Scientist: How does a small helical binder grip a surface where exposed phenylalanines sit among lysines, offering both greasy patches and positive charge? The target is a DUF2147 domain-containing protein from Bacteroidota.

Its sequence is: MTGMFTLVSLLTFAQKATDDLSGKWKTEEGQIILISKTGDVFNGVSENEKGTVLKDVKFTGGKWKGIIQKPNGNAKADCEIVLDGKNLRIVAKKSFFTKKMVWTKS

The starting minibinder is: PSAEEEAELEKELEKELAKVFSDPNKEDYQQTKRVVMEFFRNSKSPNALEDALRLARKAKKDEQDLMAILNQ

Colleague: The binder's second and third helices meet the target's Phe96 and Phe97, and the third continues across neighbouring strands. All the structures and binding outcomes we discuss are computed, and none is measured. Each round is compared with the baseline, the best design so far.

Scientist: Take L66Y first. Binder Leu66, in the third helix, rests against target Ala92, Lys94, Phe97 and Lys99.

Colleague: Predicted affinity falls sharply, and the binder has no reliable modelled placement. A rigid ring with a hydroxyl may not fit the space leucine occupies.

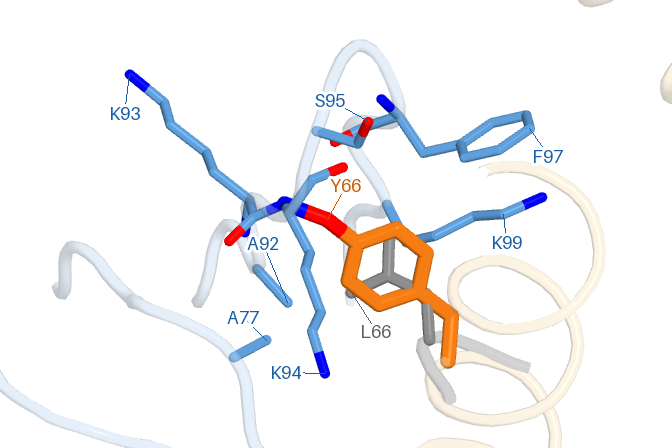
L66Y near target Ala92, Lys94, Phe97 and Lys99, with the old side chain gray, the new one orange and the target's residues blue. Throughout, dashed lines are the polar contacts of just the one model drawn; the text counts only contacts that most of the models share.

Scientist: What about L70P? Binder Leu70, late in that helix, touches target Met101.

Colleague: It falls in predicted affinity. Proline still reaches Met101, but binder Ala68 loses target Lys70, and binder Gln72 loses its backbone hydrogen bond to target Thr27. Proline lacks an amide hydrogen and probably distorts the helix end.

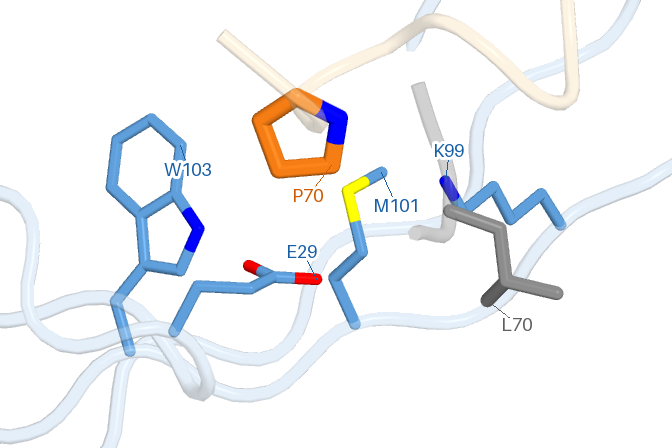
L70P near target Lys99 and Met101, with the old binder laid onto the new pose.

Scientist: And N71Q? Next along the binder helix, Asn71 only grazes target Glu29.

Colleague: Predicted affinity holds level. Glutamine also just brushes Glu29, so the longer amide seems to add little. The baseline is still the starting design.

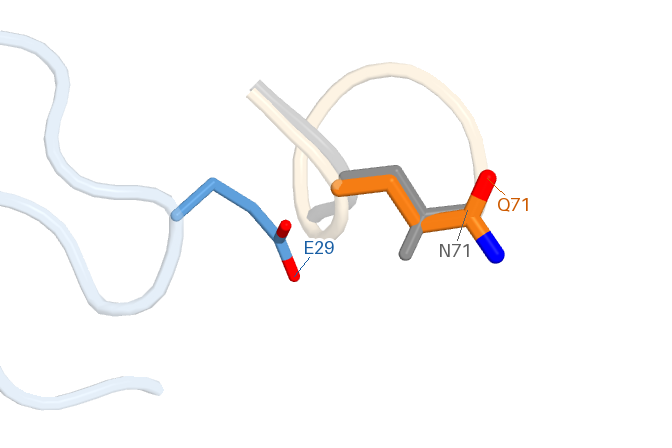
N71Q beside target Glu29.

Scientist: In the binder's second helix, Asp28 touches target Phe97 and forms a salt bridge with target Lys99. What does D28P do?

Colleague: It leaves predicted affinity about the same. Proline gives up the bridge and hardly meets Phe97, which suggests this charge pair is dispensable.

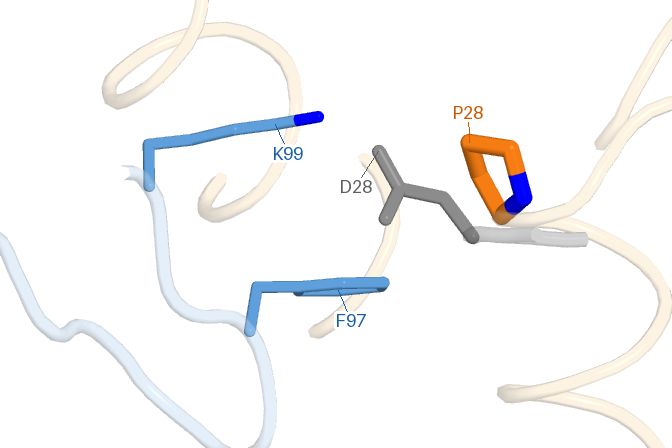
D28P with target Phe97 and Lys99.

Scientist: How about A68G? Binder Ala68, in the third helix, leans on target Lys70.

Colleague: Predicted affinity falls. Glycine scarcely reaches Lys70, and binder Ile69 and Leu70 lose target Ala77 and Met101 respectively, though new backbone hydrogen bonds form to target Lys99. Removing the methyl likely costs both packing and helix stability.

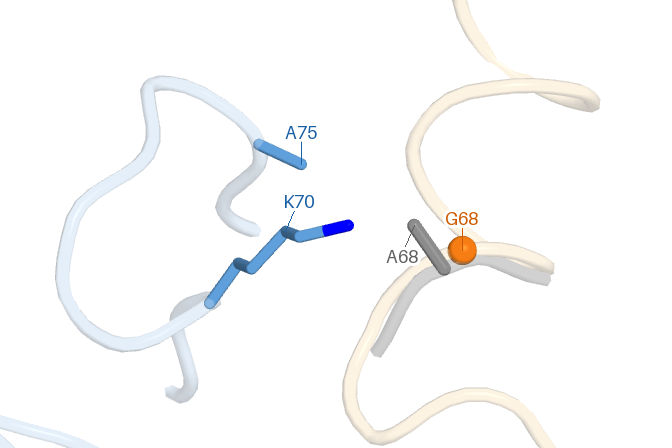
A68G near target Lys70 and Ala75.

Scientist: Now Q31A. Binder Gln31, in the second helix, lies against target Phe96 and hydrogen-bonds to its backbone.

Colleague: Predicted affinity rises, making this the baseline. Alanine keeps the Phe96 contact without the hydrogen bond. Perhaps a small, helix-favoring side chain suits the ring better than a flexible amide that must shed water.

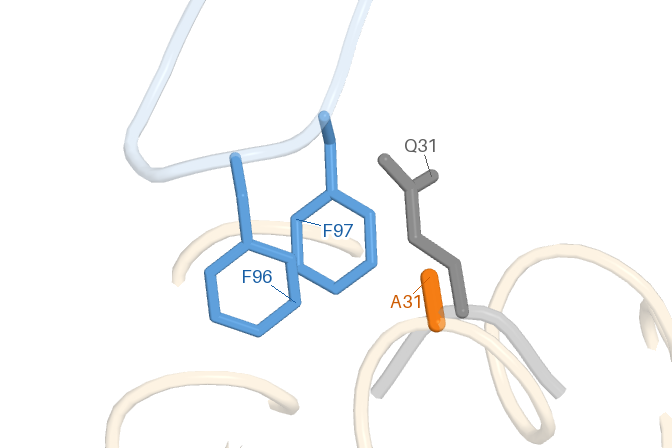
Q31A beside target Phe96 and Phe97.

Scientist: What happens with E63Y? Binder Glu63, in the third helix, sits against target Phe97.

Colleague: Here predicted affinity rises, and Tyr63 joins Ala31 in the baseline. Tyrosine contacts Phe97, and so now does Phe21 from a binder loop. Aromatic neighbours plausibly cover that ring better than a carboxylate does.

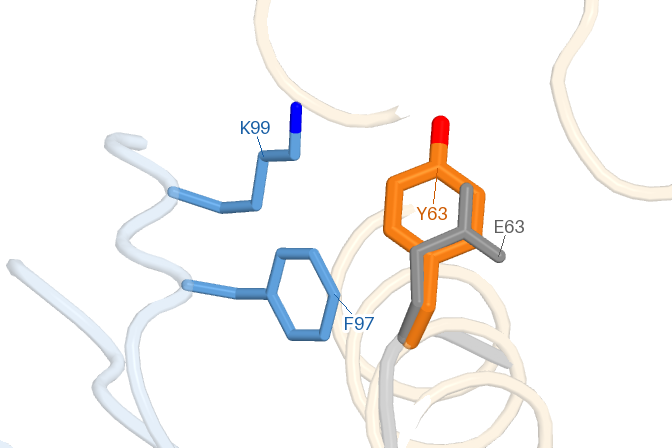
E63Y with target Phe97 and Lys99.

Scientist: K26E reverses a charge in a binder loop, where Lys26 has no lasting target contact. What follows?

Colleague: No real change in predicted affinity. Glutamate finds no steady partner either, and is presumably too distant from the target's lysines to matter.

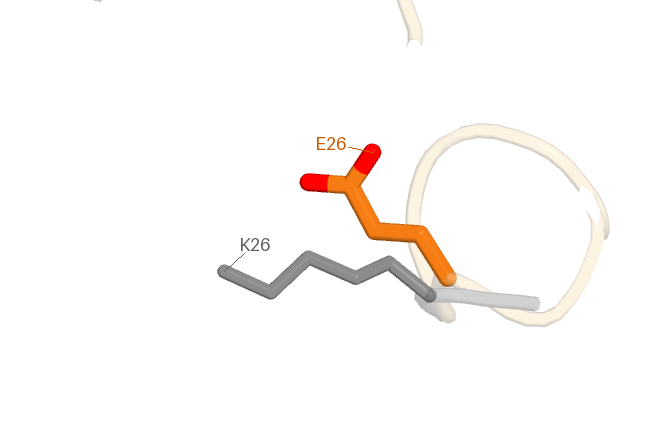
K26E, with no target residue close enough to be drawn.

Scientist: And L49R? Binder Leu49, early in the third helix, lies clear of the target.

Colleague: Predicted affinity stays put. Arginine is also out of contact, which probably explains the indifference. Neither this replacement nor the previous one enters the baseline.

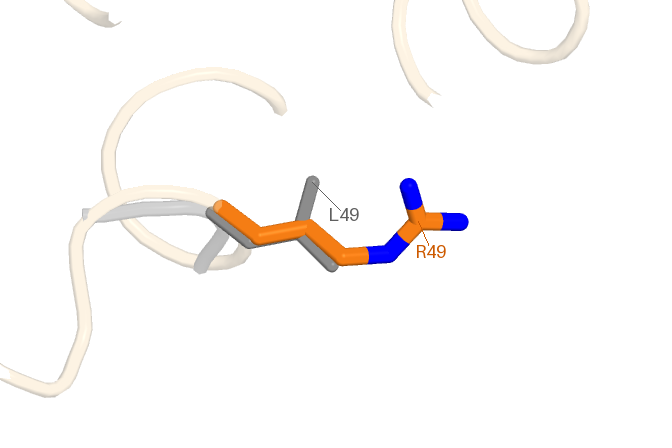
L49R, with no target residue near enough to show.

Scientist: Consider K26E + A59F + K60A. In the binder's third helix, Ala59 touches target Phe96 and Phe97, while Lys60, like loop residue Lys26, has no steady contact.

Colleague: Together they make predicted affinity rise, and all are carried forward. Phe59 meets both rings plus target Ser95, which gains hydrogen bonds from binder Lys58 and Asp62. Glu26 brushes target Lys99, Ala60 stays clear, and binder Thr32 slips from Phe96. Broader aromatic packing is a plausible cause, but this round cannot isolate it.

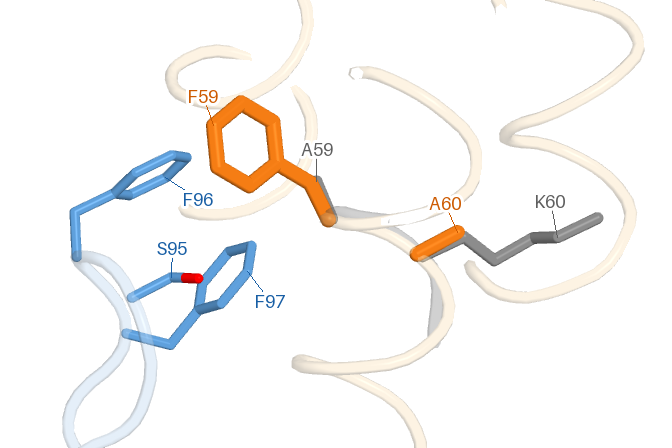
A59F + K60A near target Ser95, Phe96 and Phe97.

Scientist: What of L66M? Binder Leu66 now touches target Lys93 as well as Ala92, Lys94, Phe97 and Lys99.

Colleague: Predicted affinity is essentially unchanged, so leucine stays. Methionine keeps those partners and adds target Thr98, while binder Phe21 loses Phe97. Its flexible chain can probably adapt where tyrosine's ring cannot.

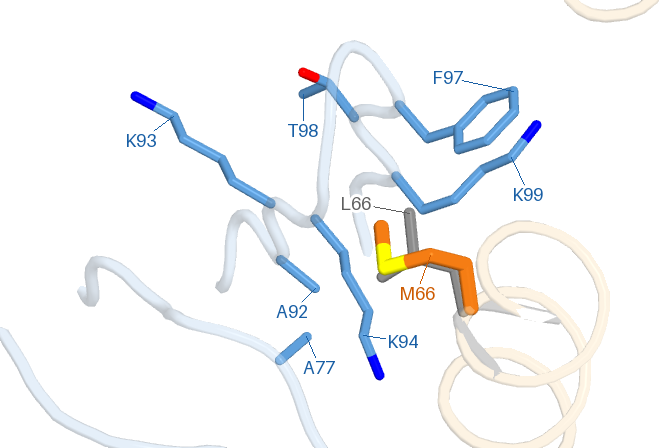
L66M among target Ala92, Lys93, Lys94, Phe97, Thr98 and Lys99.

Scientist: Next is T32V + L66F + A68G. Binder Thr32, in the second helix, skims target Phe96 and Phe97, Leu66 has those same partners, and Ala68 meets target Lys70.

Colleague: Predicted affinity falls steeply. Val32 settles against both rings and Phe66 adds target Ala77 and Thr98, but Gly68 hardly reaches Lys70, and binder Lys58 and Phe59 lose target Ser95. Gly68 is unfavorable alone and Phe66 may crowd the site, though their shares are unclear.

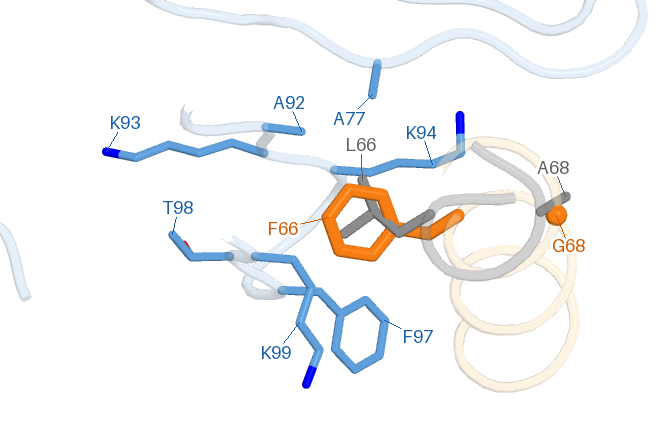
L66F + A68G, with target Ala77, Ala92, Lys94, Phe97 and Lys99.

Scientist: How does I69Y fare? Binder Ile69, in the third helix, nestles against target Ile68, Gln69, Ala75, Lys76 and Ala77.

Colleague: There is a large fall in predicted affinity. Tyrosine keeps Ile68 and Gln69 but trades the rest for target Val53, Lys70 and Met101, and binder Leu66 loses target Lys94. The ring seems too big for isoleucine's niche, disturbing the wider interface.

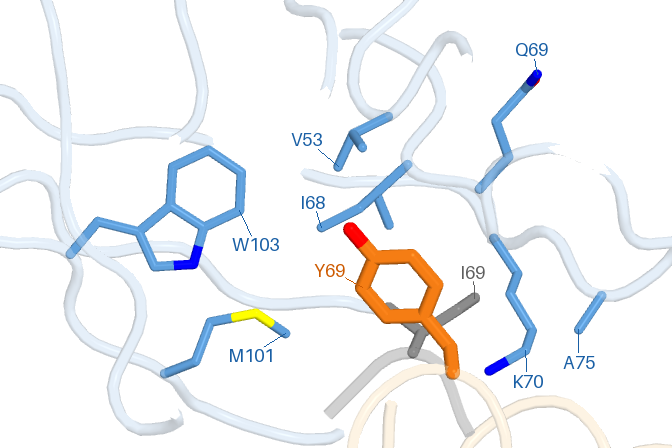
I69Y near target Val53, Ile68, Gln69, Lys70 and Met101.

Scientist: And N71G, at the binder asparagine that only grazes target Glu29?

Colleague: Predicted affinity falls. Glycine brushes target Lys99 instead, and that lysine loses its salt bridge with binder Asp28 while gaining hydrogen bonds from the binder backbone. Since glutamine is tolerated here, glycine may be loosening the helix end.

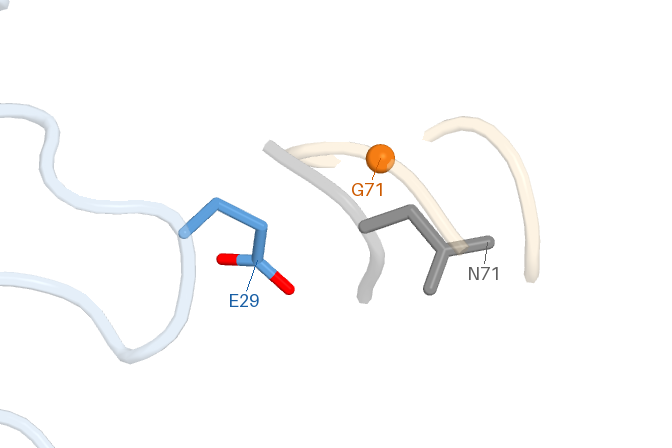
N71G near target Glu29.

Scientist: What about A3E + K44E + L49R? Binder Ala3 in the first helix, Lys44 in a loop and Leu49 all lack steady target contacts.

Colleague: The set hardly moves predicted affinity and is not kept. None of the new residues engages the target, so these remote charges appear to matter little.

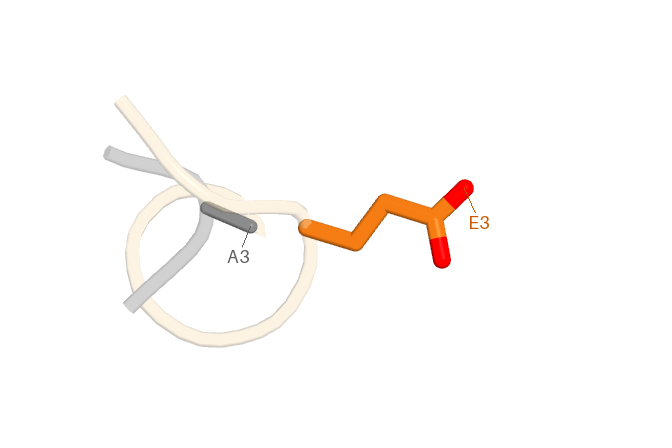
A3E, with no target residue within drawing distance.

Scientist: Then D28L + D62Q + N71V. Binder Asp28 touches target Phe97 and pairs with Lys99, and Asn71 skims target Glu29. Binder Asp62, in the third helix, lies against target Lys94, Ser95 and Phe97, hydrogen-bonding to the serine.

Colleague: Predicted affinity falls a long way. Leu28 keeps Phe97 without the bridge, and Val71 makes only glancing contacts. Gln62 loses Ser95, as do binder Lys58 and Phe59, and binder Asp65 loses its salt bridge with Lys94. Disruption around Ser95 could explain it, as could valine's poor fit in helices, but no single replacement can be blamed.

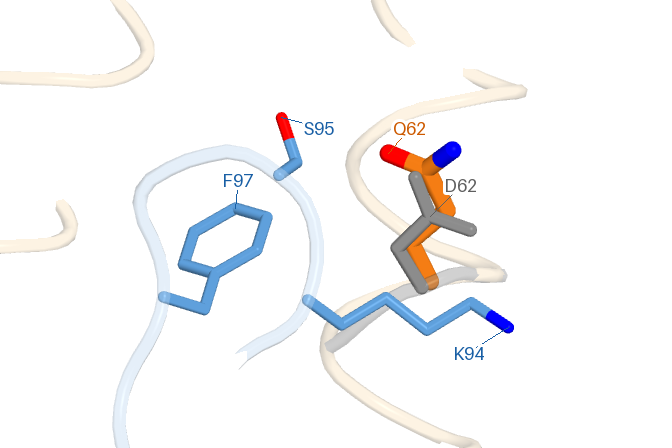
D62Q with target Lys94, Ser95 and Phe97.

Scientist: What does L66F do alone, replacing the binder leucine that lies against target Ala92, Lys93, Lys94, Phe97 and Lys99?

Colleague: Predicted affinity falls heavily, so this replacement alone could account for the earlier drop with T32V + L66F + A68G. Phenylalanine keeps those partners and adds target Ala77 and Thr98, so the contact pattern doesn't explain the loss. With tyrosine also unfavorable and methionine tolerated, rigid bulk is the likely trouble.

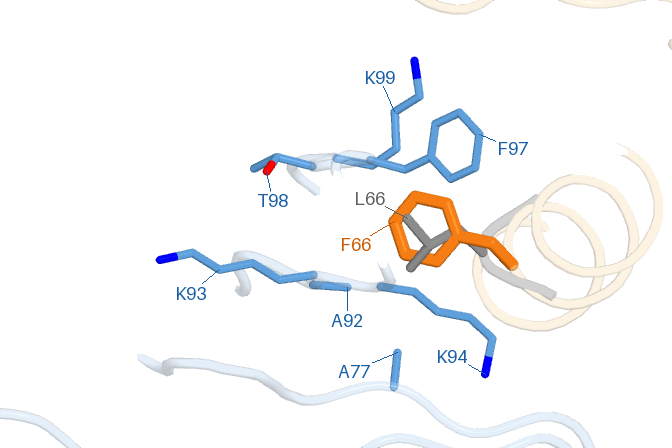
L66F among target Ala77, Ala92, Lys94, Phe97, Thr98 and Lys99.

Scientist: And D65Q? Binder Asp65, in the third helix, touches target Ala75 and forms a salt bridge with target Lys94.

Colleague: Predicted affinity comes out about even, and aspartate stays. Glutamine touches both residues and hydrogen-bonds to Lys94 and the backbone of target Asn74, which may offset the lost charge pair.

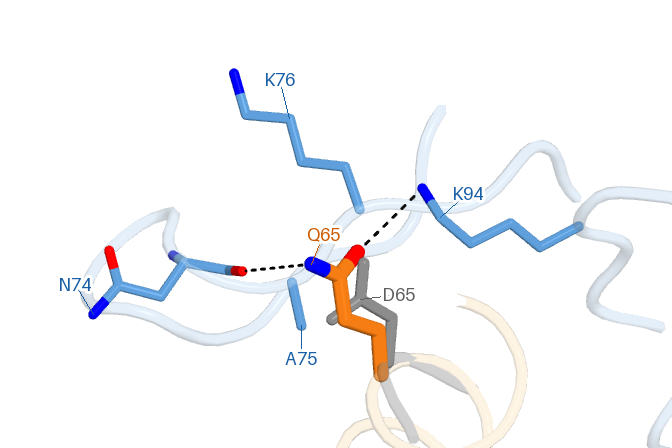
D65Q near target Asn74, Ala75 and Lys94.

Scientist: Which design is best overall?

Colleague: The one carrying K26E + Q31A + A59F + K60A + E63Y. Its predicted affinity is far above the start's, and its interface is modelled with confidence.

Its sequence is: PSAEEEAELEKELEKELAKVFSDPNEEDYQATKRVVMEFFRNSKSPNALEDALRLARKFAKDYQDLMAILNQ

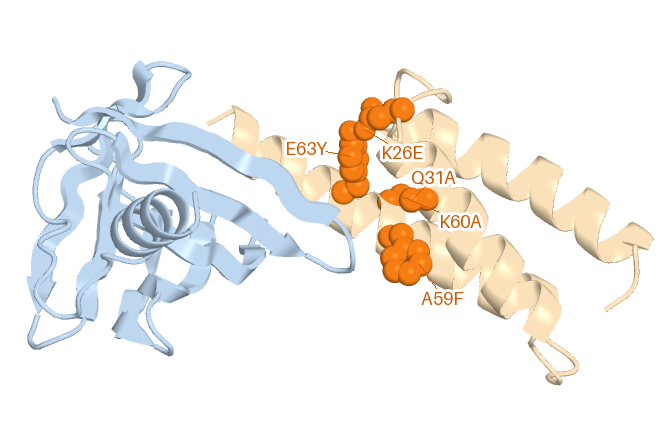
The final complex, with the target pale blue, the binder pale orange and the side chains that differ from the start as orange spheres.

Scientist: So what does this target want from a binder?

Colleague: The predictions favor nonpolar cover for target Phe96 and Phe97: a small alanine at binder position 31 and an aromatic ring at 63, supported by binder Phe21, Val35 and Phe59, though Phe59 is never assessed alone. Farther along the third helix they favor aliphatic side chains, with leucine or methionine at 66, isoleucine at 69, and Ala68 and Leu70 alongside.

At the polar rim, the best model has binder Lys58 and Asp62 hydrogen-bonding to target Ser95, and binder Gln72 to target Thr27 and Gln69. The salt bridges from binder Asp28 and Asp65 each look replaceable, and remote charges make little predicted difference. The predictions argue against aromatic rings at binder positions 66 and 69, glycine at 68 or 71, and proline at 70.